# Designing a minibinder against FeoA

The target was FeoA from Candidatus Koribacter versatilis.

Target sequence: MAAKAAARKPGVSLDRVPNHTEIEIVALPNDVEHVKMLGQLGIREEERAHVRAIAPMGGPILLEIGGSAVAIARGVAKRIRVRVV

Starting binder: SLKFREFEVEAVDPDDPDAPPDTFTIQILEDENGNIEAVRVRIPIPKLKKGEATVTVGNKKIKVVYQKTSDGEWVIKITIYDADDDDDDDD

This is the structural model for those sequences.
């Protein structure tokens, strides 16, 4: 059996990460357009970010990434997988 | 398909409206129906102690609030809500 242990660590959905948590982006939505457009906002695989706040009642997820603040709609955040660092 | 929109905005201190404003850019990612998927804000050199800006995009408003915490860290809050009326005055 090939050694896939390091690649098997599961991500969690970005919308489920607690406030004040350092994360690494593991996967983006699986369409080319989202990968391209989110990448232009600094949201890329292997990028580090800090989850600043999660608004209650389905509001956006606030990230600090690359010196910018990015609010991501909850529906999009559910399709972004991250690893807690 | 997805679209980027970009707005240059002026933020004011709501407690000191005579202070010179900060100017910065808001980048917005929309889906094909005009729903906002993401908003990016970068304020490279804030001059205000705290700032507030609002921009209307389609039927939504984006409110940006930022201030320096007691630890010296800048915190930026981004709120997205329906632009159905003027709940927030432009003062």
């Amino acid at each position: 059996m090939a050694a896939k242990a390091a690649a098997r660590k599961p991500g969690v959905s970005l919308d489920r990460v607690p406030n004040h948590t350092e994360i690494e982006i593991v996967a983006l939505p699986n369409d080319v357009e989202h990968v391209k457009m989110l990448g232009q906002l600094g949201i890329r695989e292997e990028e580090r970010a800090h989850v600043r706040a999660i608004a209650p009642m389905g509001g956006p997820i606030l990230l600090e990434i690359g010196g910018s603040a990015v609010a991501i709609a909850r529906g999009v955040a559910k399709r972004i997988r991250v690893r807690v660092v | 398909s997805l679209k980027f929109r970009e707005f240059e905005v002026e933020a004011v201190d709501p407690d000191d409206p005579d202070a010179p404003p900060d100017t910065f850019t808001i980048q917005i990612l929309e889906d094909e129906n005009g729903n906002i998927e993401a908003v990016r804000v970068r304020i490279p050199i804030p001059k205000l102690k705290k700032g507030e800006a609002t921009v209307t995009v389609g039927n939504k408003k984006i409110k940006v609030v930022y201030q320096k915490t007691s630890d010296g860290e800048w915190v930026i809050k981004i709120t997205i809500y329906d632009a159905d009326d003027d709940d927030d005055d432009d003062d």

All structures and binding outcomes described here came from computer prediction, and none was measured.

## The helical face and the paired strand

The first variant combined Leu2→Gly, Glu37→Lys and Arg40→Ala in the binder and was predicted to be very harmful. Leu2, near the amino terminus, had rested on the target's helical Glu33, His34 and Met37. In the binder's third strand, Glu37 had hydrogen-bonded to target His34, and Arg40 to target Ser68. The variant could not be placed reliably, and the loss could not be assigned to any one substitution.

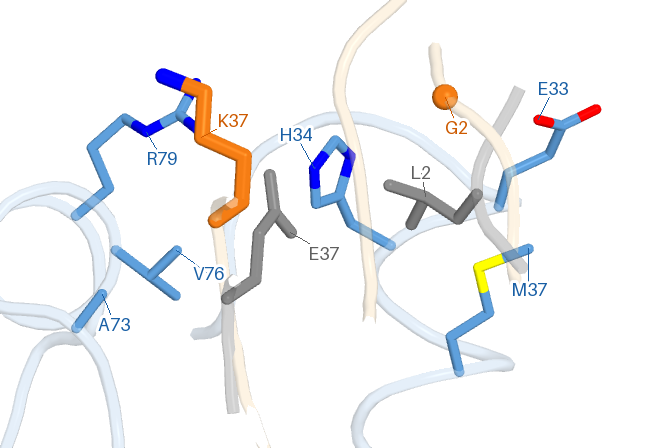
Glu37→Lys and Leu2→Gly near target Glu33, His34, Met37 and Val76, with old side chains gray, new ones orange and target residues blue. In every panel, a dashed line is a polar contact in that particular model; the text goes by what most predictions agree on, which may be fewer bonds.

Leu2→Pro, Gln27→Pro and Arg40→Ile together were predicted to diminish binding sharply. Pro2 lost the backbone hydrogen bond to target Glu33, and Ile40 the bond to target Ser68. The salt bridge from binder Glu73 to target Arg52 also vanished. Pro27 leaned more firmly on target Leu41, but proline lacks a backbone NH and may have disturbed the binder's second strand.

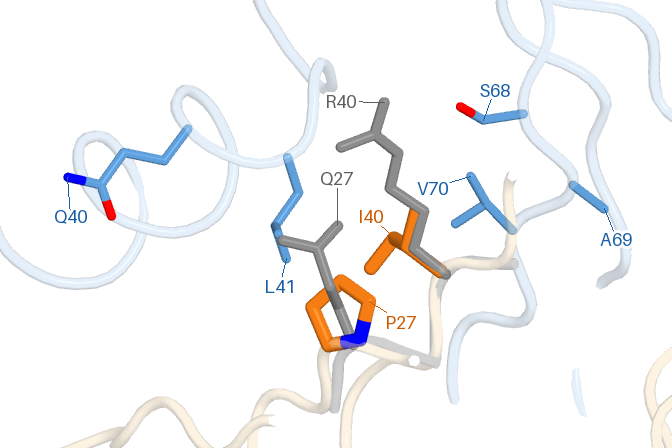
Arg40→Ile and Gln27→Pro beside target Leu41, Ser68 and Val70.

Phe4→Asp, in the binder's first strand, was predicted to be harmful. The ring had lain against target Met37, Gln40 and Leu41, whereas aspartate only grazed Met37 and Gln40. A charged group probably suited this largely hydrophobic helix surface poorly.

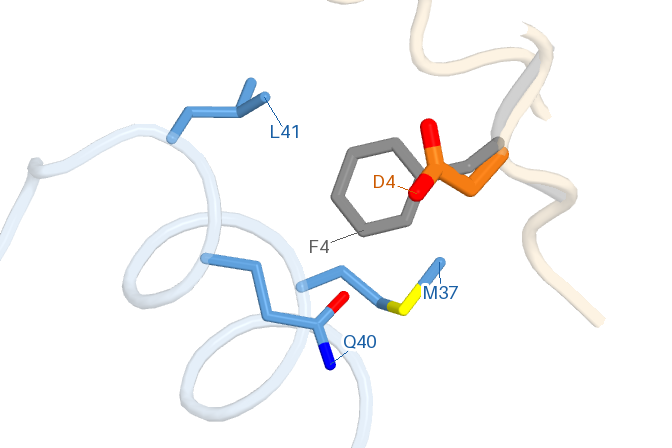
Phe4→Asp beside target Met37, Gln40 and Leu41.

A variant carrying Phe4→Tyr, Ala38→Gly and Arg40→Ile was predicted to be very harmful, and gave no dependable complex. Tyrosine added a hydroxyl to the ring that had faced the target's helix. Glycine may have loosened the binder's third strand, which had paired with the target's backbone, and isoleucine could not replace the arginine's hydrogen bonding.

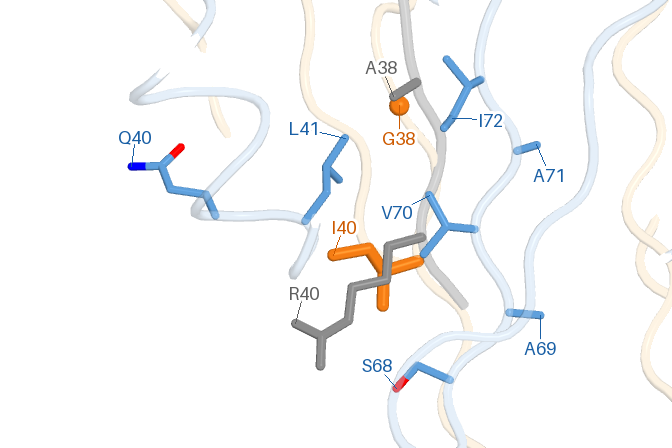
Arg40→Ile and Ala38→Gly near target Leu41, Ser68, Val70 and Ile72.

Binding was predicted to diminish greatly with Leu29→Gln, Arg40→His and Arg42→Gln. Leu29, in the binder's second strand, had covered target Met37, Leu38 and Leu41, an unpromising setting for a polar amide. Binder Arg42, in a loop, had only brushed target Gly67 and Ser68. No trustworthy arrangement emerged. Every replacement of Arg40 had fared badly, though always alongside other substitutions.

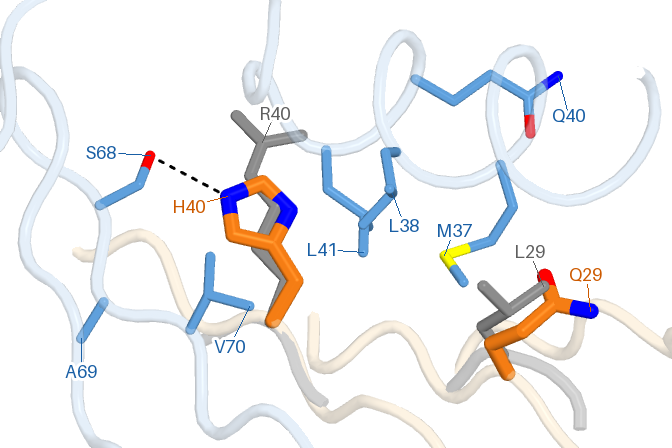
Arg40→His and Leu29→Gln near target Met37, Leu38, Leu41 and Ser68.

## The flanking strands

Glu37→Lys, Glu73→Val and Ile78→Lys were jointly predicted to be harmful. Lys37 kept the backbone bond to target Ala73 but lost target His34. In the binder's sixth strand, Val73 gave up the salt bridge to target Arg52. Ile78 had sat on target Leu62, Ala69, Val70 and Ala71, while lysine scarcely reached Leu62. Both polar and hydrophobic contacts were lost, and either could have mattered.

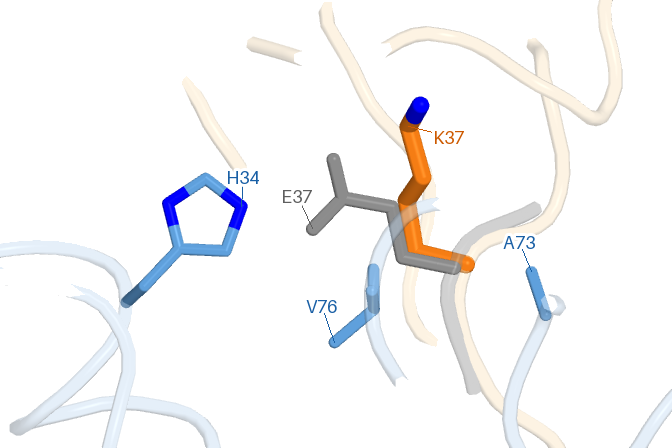
Glu37→Lys beside target His34, Ala73 and Val76.

Leu29→Met was predicted to be harmless, with no clear gain, so leucine stayed. Methionine held on to target Met37 and Leu38 but not Leu41, and binder Glu37 packed less against target His34. The position apparently tolerated another flexible hydrophobic side chain of similar size.

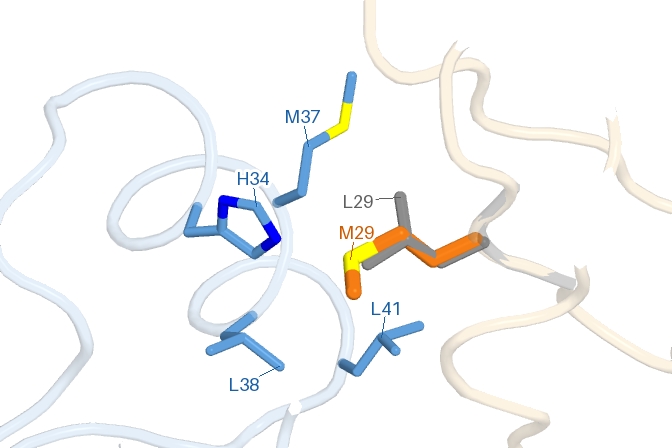
Leu29→Met among target His34, Met37, Leu38 and Leu41.

On its own, Ile78→Trp was predicted to diminish binding severely. Tryptophan met the same target residues as isoleucine, namely Leu62, Ala69, Val70 and Ala71, so the contacts did not explain the result. The bulky ring may have fitted this patch badly or strained the binder's sheet.

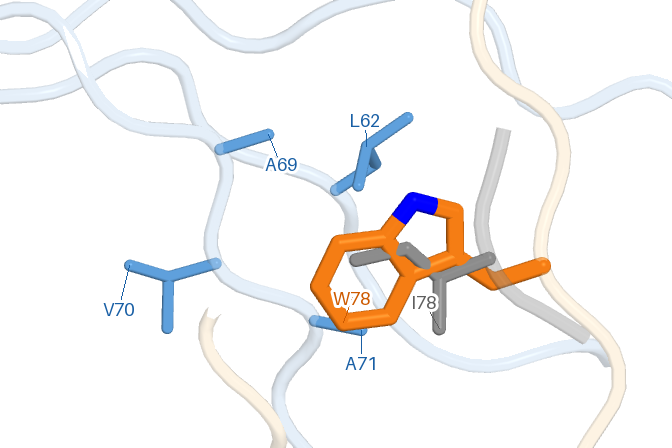
Ile78→Trp against target Leu62, Ala69, Val70 and Ala71.

The combination of Phe4→Ser, Leu29→Met and Ile78→Phe was predicted to be very harmful. Ser4 made only glancing contact with target Met37 and Gln40, and Phe78 lost target Val70. Met29 retained the leucine's hydrophobic partners and had been tolerated alone, which pointed toward the small polar residue at 4, the ring at 78, or both.

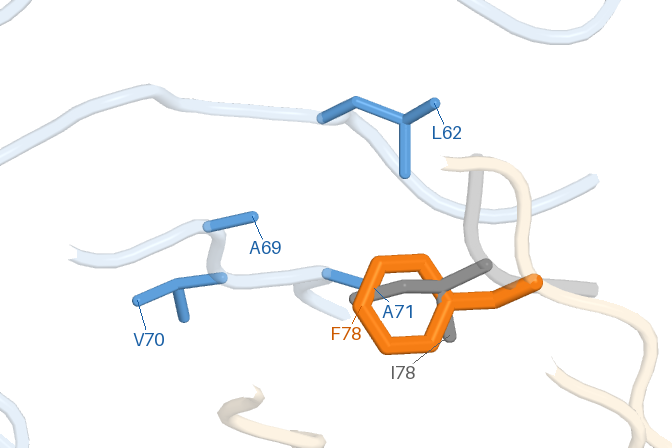
Ile78→Phe against target Leu62, Ala69, Val70 and Ala71.

## The amino terminus and the edge of the helix

Phe4→Leu was predicted to boost binding, and this variant became the best design so far. Leucine touched target Met37, Gln40 and Leu41 more lightly than the ring had, so extra packing was not the explanation. Binder Glu73 no longer lay near the like-charged target Glu64, but that had also happened in harmful variants. Unlike aspartate or serine, leucine kept the position hydrophobic, and its smaller bulk may have let the binder settle better.

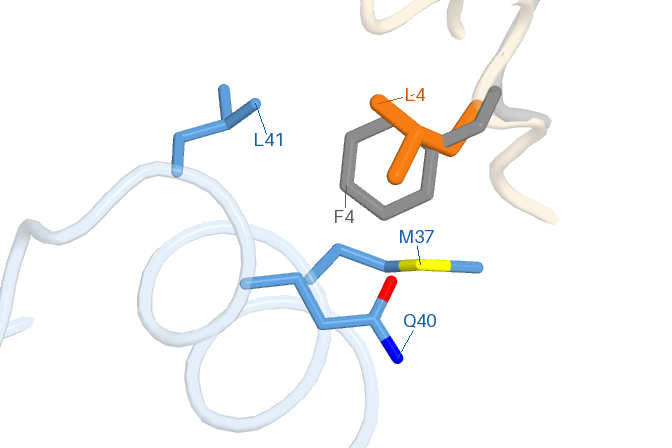
Phe4→Leu beside target Met37, Gln40 and Leu41.

With Leu4 carried forward, Leu29→Thr, Ala38→Val and Val41→Met were predicted to diminish binding greatly. The complex could not be modelled with confidence. Threonine was shorter and more polar than the leucine that had covered target Met37 and Leu41. The other substitutions enlarged residues in the binder's third strand, where Ala38 had skimmed the target and Val41 had paired with the backbone of target Ala69. Their separate effects could not be read from this variant.

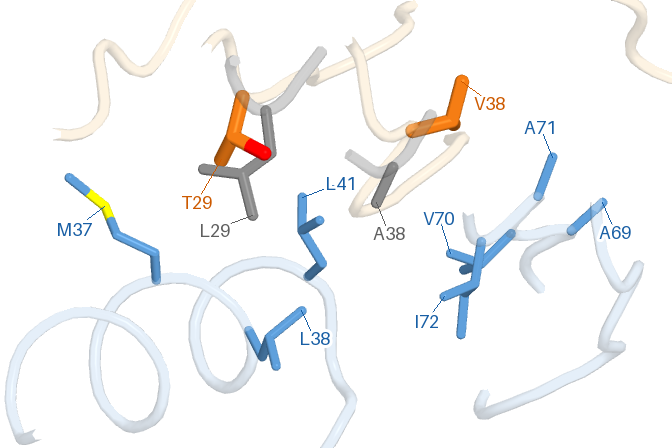
Ala38→Val and Leu29→Thr, laid onto the earlier design's pose, near target Met37, Leu38, Leu41 and Ile72.

Ser1→Val, at the very tip of the binder, was predicted to be harmful. Both residues only grazed target Glu33, and a hydrophobic side chain had little to offer that acidic neighbor. Far away, binder Ile78 lost its packing on target Val70. The local contacts gave no clear reason for the decline.

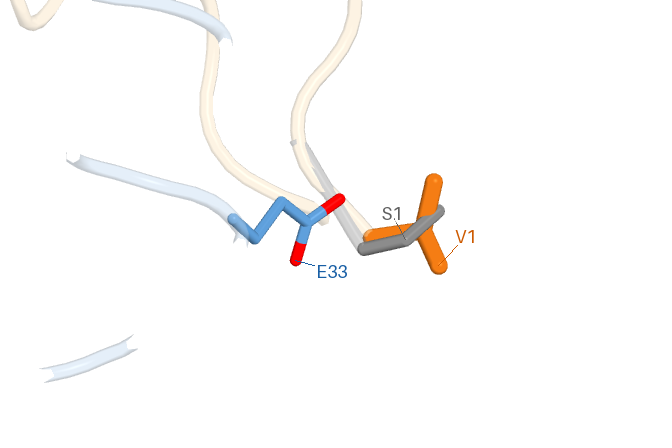
Ser1→Val next to target Glu33.

Ala38→Asp was predicted to be very harmful and left the binder without a convincing placement. The alanine had been in light contact with target Leu41, Val70, Ala71 and Ile72. Burying a carboxylate among such groups strips it of water without supplying a partner, which was the likely cost.

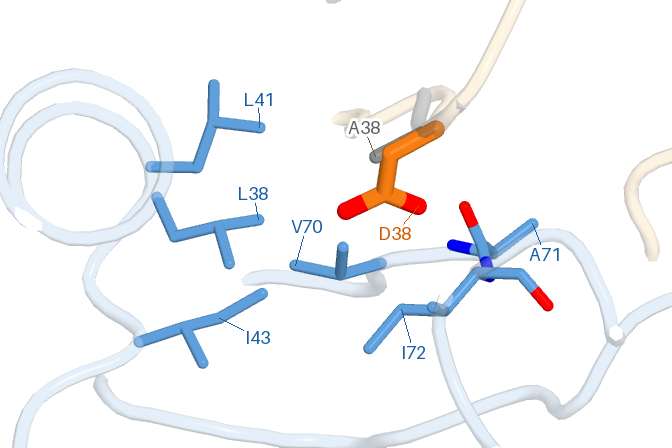
Ala38→Asp, laid onto the earlier design's pose, near target Leu41, Ile43, Val70 and Ile72.

Ala38→Val, Glu73→Lys and Lys77→Asn together were predicted to be helpful, and all were carried forward in the new best design so far. Val38 nestled against target Leu41, Ile43 and Ile72, apparently filling space that alanine had left open. Binder Glu73 had lacked a steady partner in the Leu4 design, whereas Lys73 formed a salt bridge with target Glu64. Asn77 only skimmed target Arg52 and Leu62.

The packing and the charge pair were both plausible contributors, but neither was tested alone. Valine's presence here also suggested that the earlier variant containing it had suffered from Thr29, Met41 or the combination.

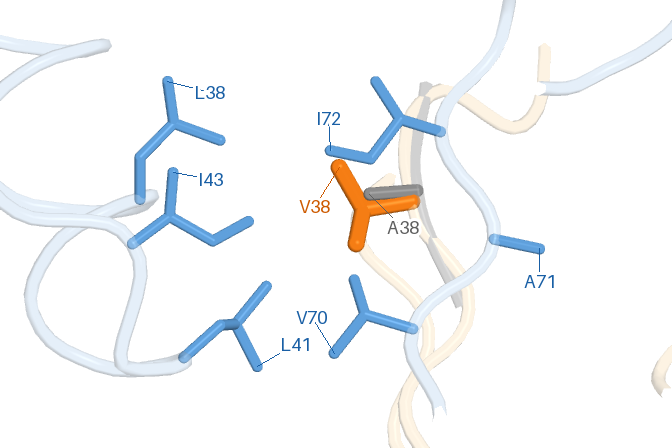
Ala38→Val among target Leu38, Leu41, Ile43 and Ile72.

## The outer loops and the central strand

Lys68→Gln, Ser70→Lys and Asp71→Lys were predicted to be harmless, leaving the best design so far unchanged. These positions, in the binder's fifth strand and the following loop, had no lasting contact with the target before or after. Their shift toward positive charge presumably mattered little because it made no new pairing.

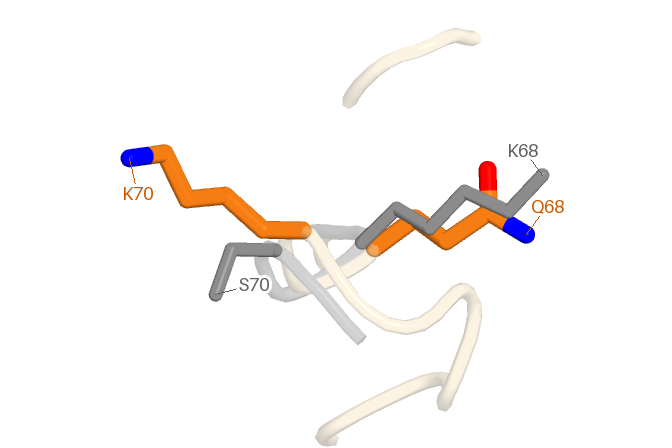
Lys68→Gln and Ser70→Lys, with no target residue close enough to be drawn.

Ala19→Leu was predicted to leave binding about the same and was not kept. Neither side chain at this binder loop position engaged the target, so the added hydrophobic surface had nothing there to cover.

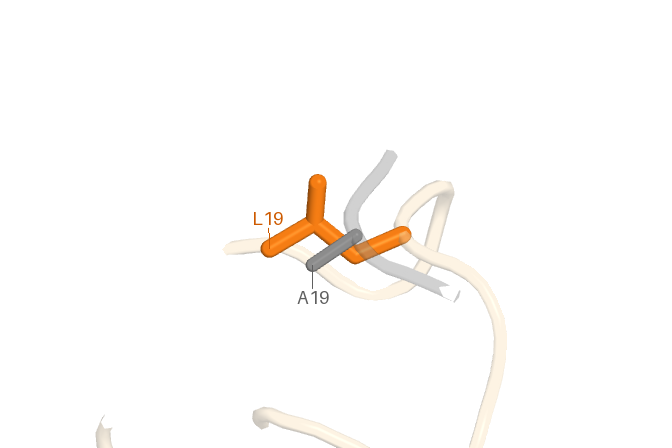
Ala19→Leu, with no target residue near enough to be drawn.

For Ser1→Glu, Glu37→Leu and Val38→Arg, the prediction was very harmful, with no reliable structure for the complex. Glu1 would have approached the like-charged target Glu33, and Leu37 could not reproduce the side-chain hydrogen bond to target His34. Arg38 put a long, charged group where valine had met target Leu41, Ile43 and Ile72. That echoed the aspartate at the same position, although arginine's own share was not isolated.

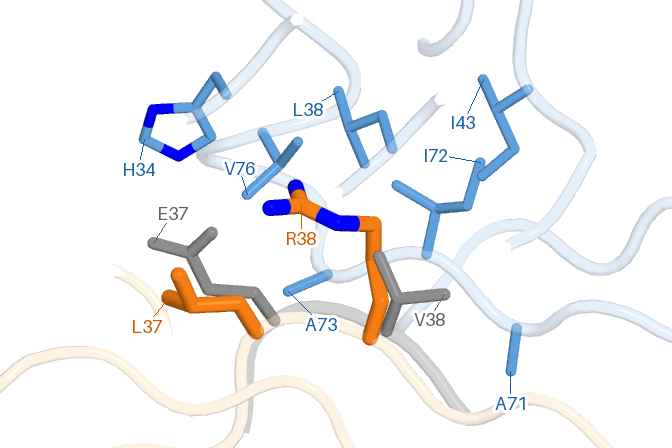
Val38→Arg and Glu37→Leu, laid onto the earlier design's pose, near target His34, Ile43, Ile72 and Val76.

Val41→Ala, Pro46→Leu and Val75→Ile were predicted to diminish binding. Ala41 preserved the backbone bond to target Ala69, and loop position 46 stayed clear of the target. Ile75 made less contact with target Arg52 than valine had. That loss may have contributed, as may alanine's weaker preference for a strand or the greater freedom of a loop without its proline.

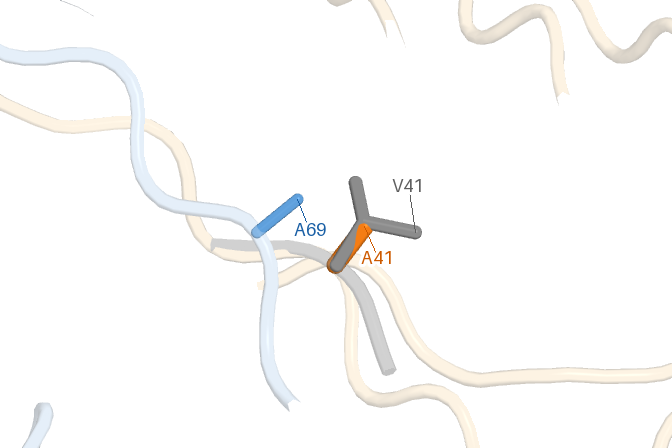
Val41→Ala beside target Ala69.

A variant with Leu2→Ile, Lys3→Phe and Val41→Pro was predicted to be harmful. Ile2 kept the leucine's contacts, and Phe3, like the lysine, only brushed target Met37. Pro41 lost the backbone hydrogen bond to target Ala69, consistent with its missing NH. Binder Leu4 also withdrew from target Leu41, and binder Val38 from target Ile43 and Ile72. Disrupted strand pairing was the likeliest cause, though proline was not tried alone.

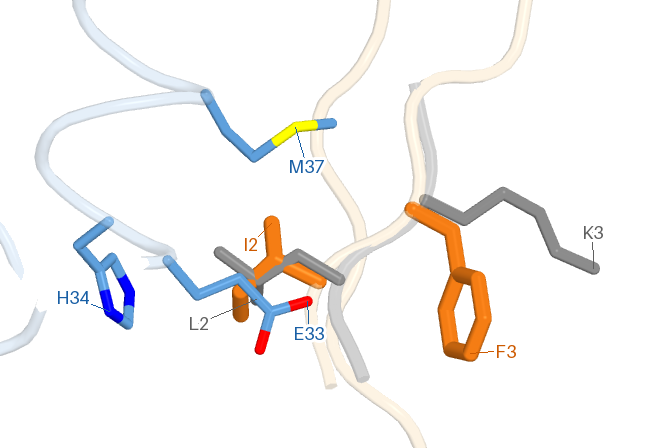
Leu2→Ile and Lys3→Phe near target Glu33, His34 and Met37.

## The interface as a whole

The best design overall carried Phe4→Leu, Ala38→Val, Glu73→Lys and Lys77→Asn. It was predicted to bind better than the starting design, and its interface was modelled with confidence.

Final binder: SLKLREFEVEAVDPDDPDAPPDTFTIQILEDENGNIEVVRVRIPIPKLKKGEATVTVGNKKIKVVYQKTSDGKWVINITIYDADDDDDDDD

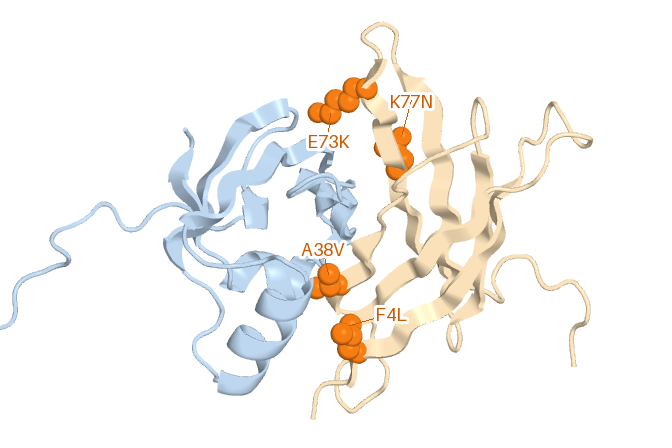
The final complex, with the target pale blue, the binder pale orange and the side chains that differ from the start as orange spheres.

The predictions favored a binder that paired a strand with the target's sheet, with the backbones of binder Glu37, Val39 and Val41 bonded to target Ala73, Ala71 and Ala69. Along that strand, they favored keeping Glu37 for target His34 and Arg40 for target Ser68, although both were only ever replaced in combinations.

Around this pairing, the predictions favored aliphatic side chains of moderate size. Binder Leu2, Leu4 and Leu29 (or methionine at 29) covered the target's helical face around Met37 and Leu41, and binder Val38 reached target Leu41, Ile43 and Ile72. On the sheet side, binder Ile78 lay over target Leu62 and Ala69 to Ala71, with binder Ile76 on target Ala69 and binder Val75 on target Arg52. Lysine at binder position 73 complemented target Glu64.

The clearest things to avoid were aspartate at binder positions 4 and 38, tryptophan at 78 and valine at 1, each predicted to be harmful alone. Combined substitutions also argued against proline or glycine in the paired strand, polar residues at 29, arginine at 38, and lysine or phenylalanine at 78. Changes confined to positions away from the target made little predicted difference.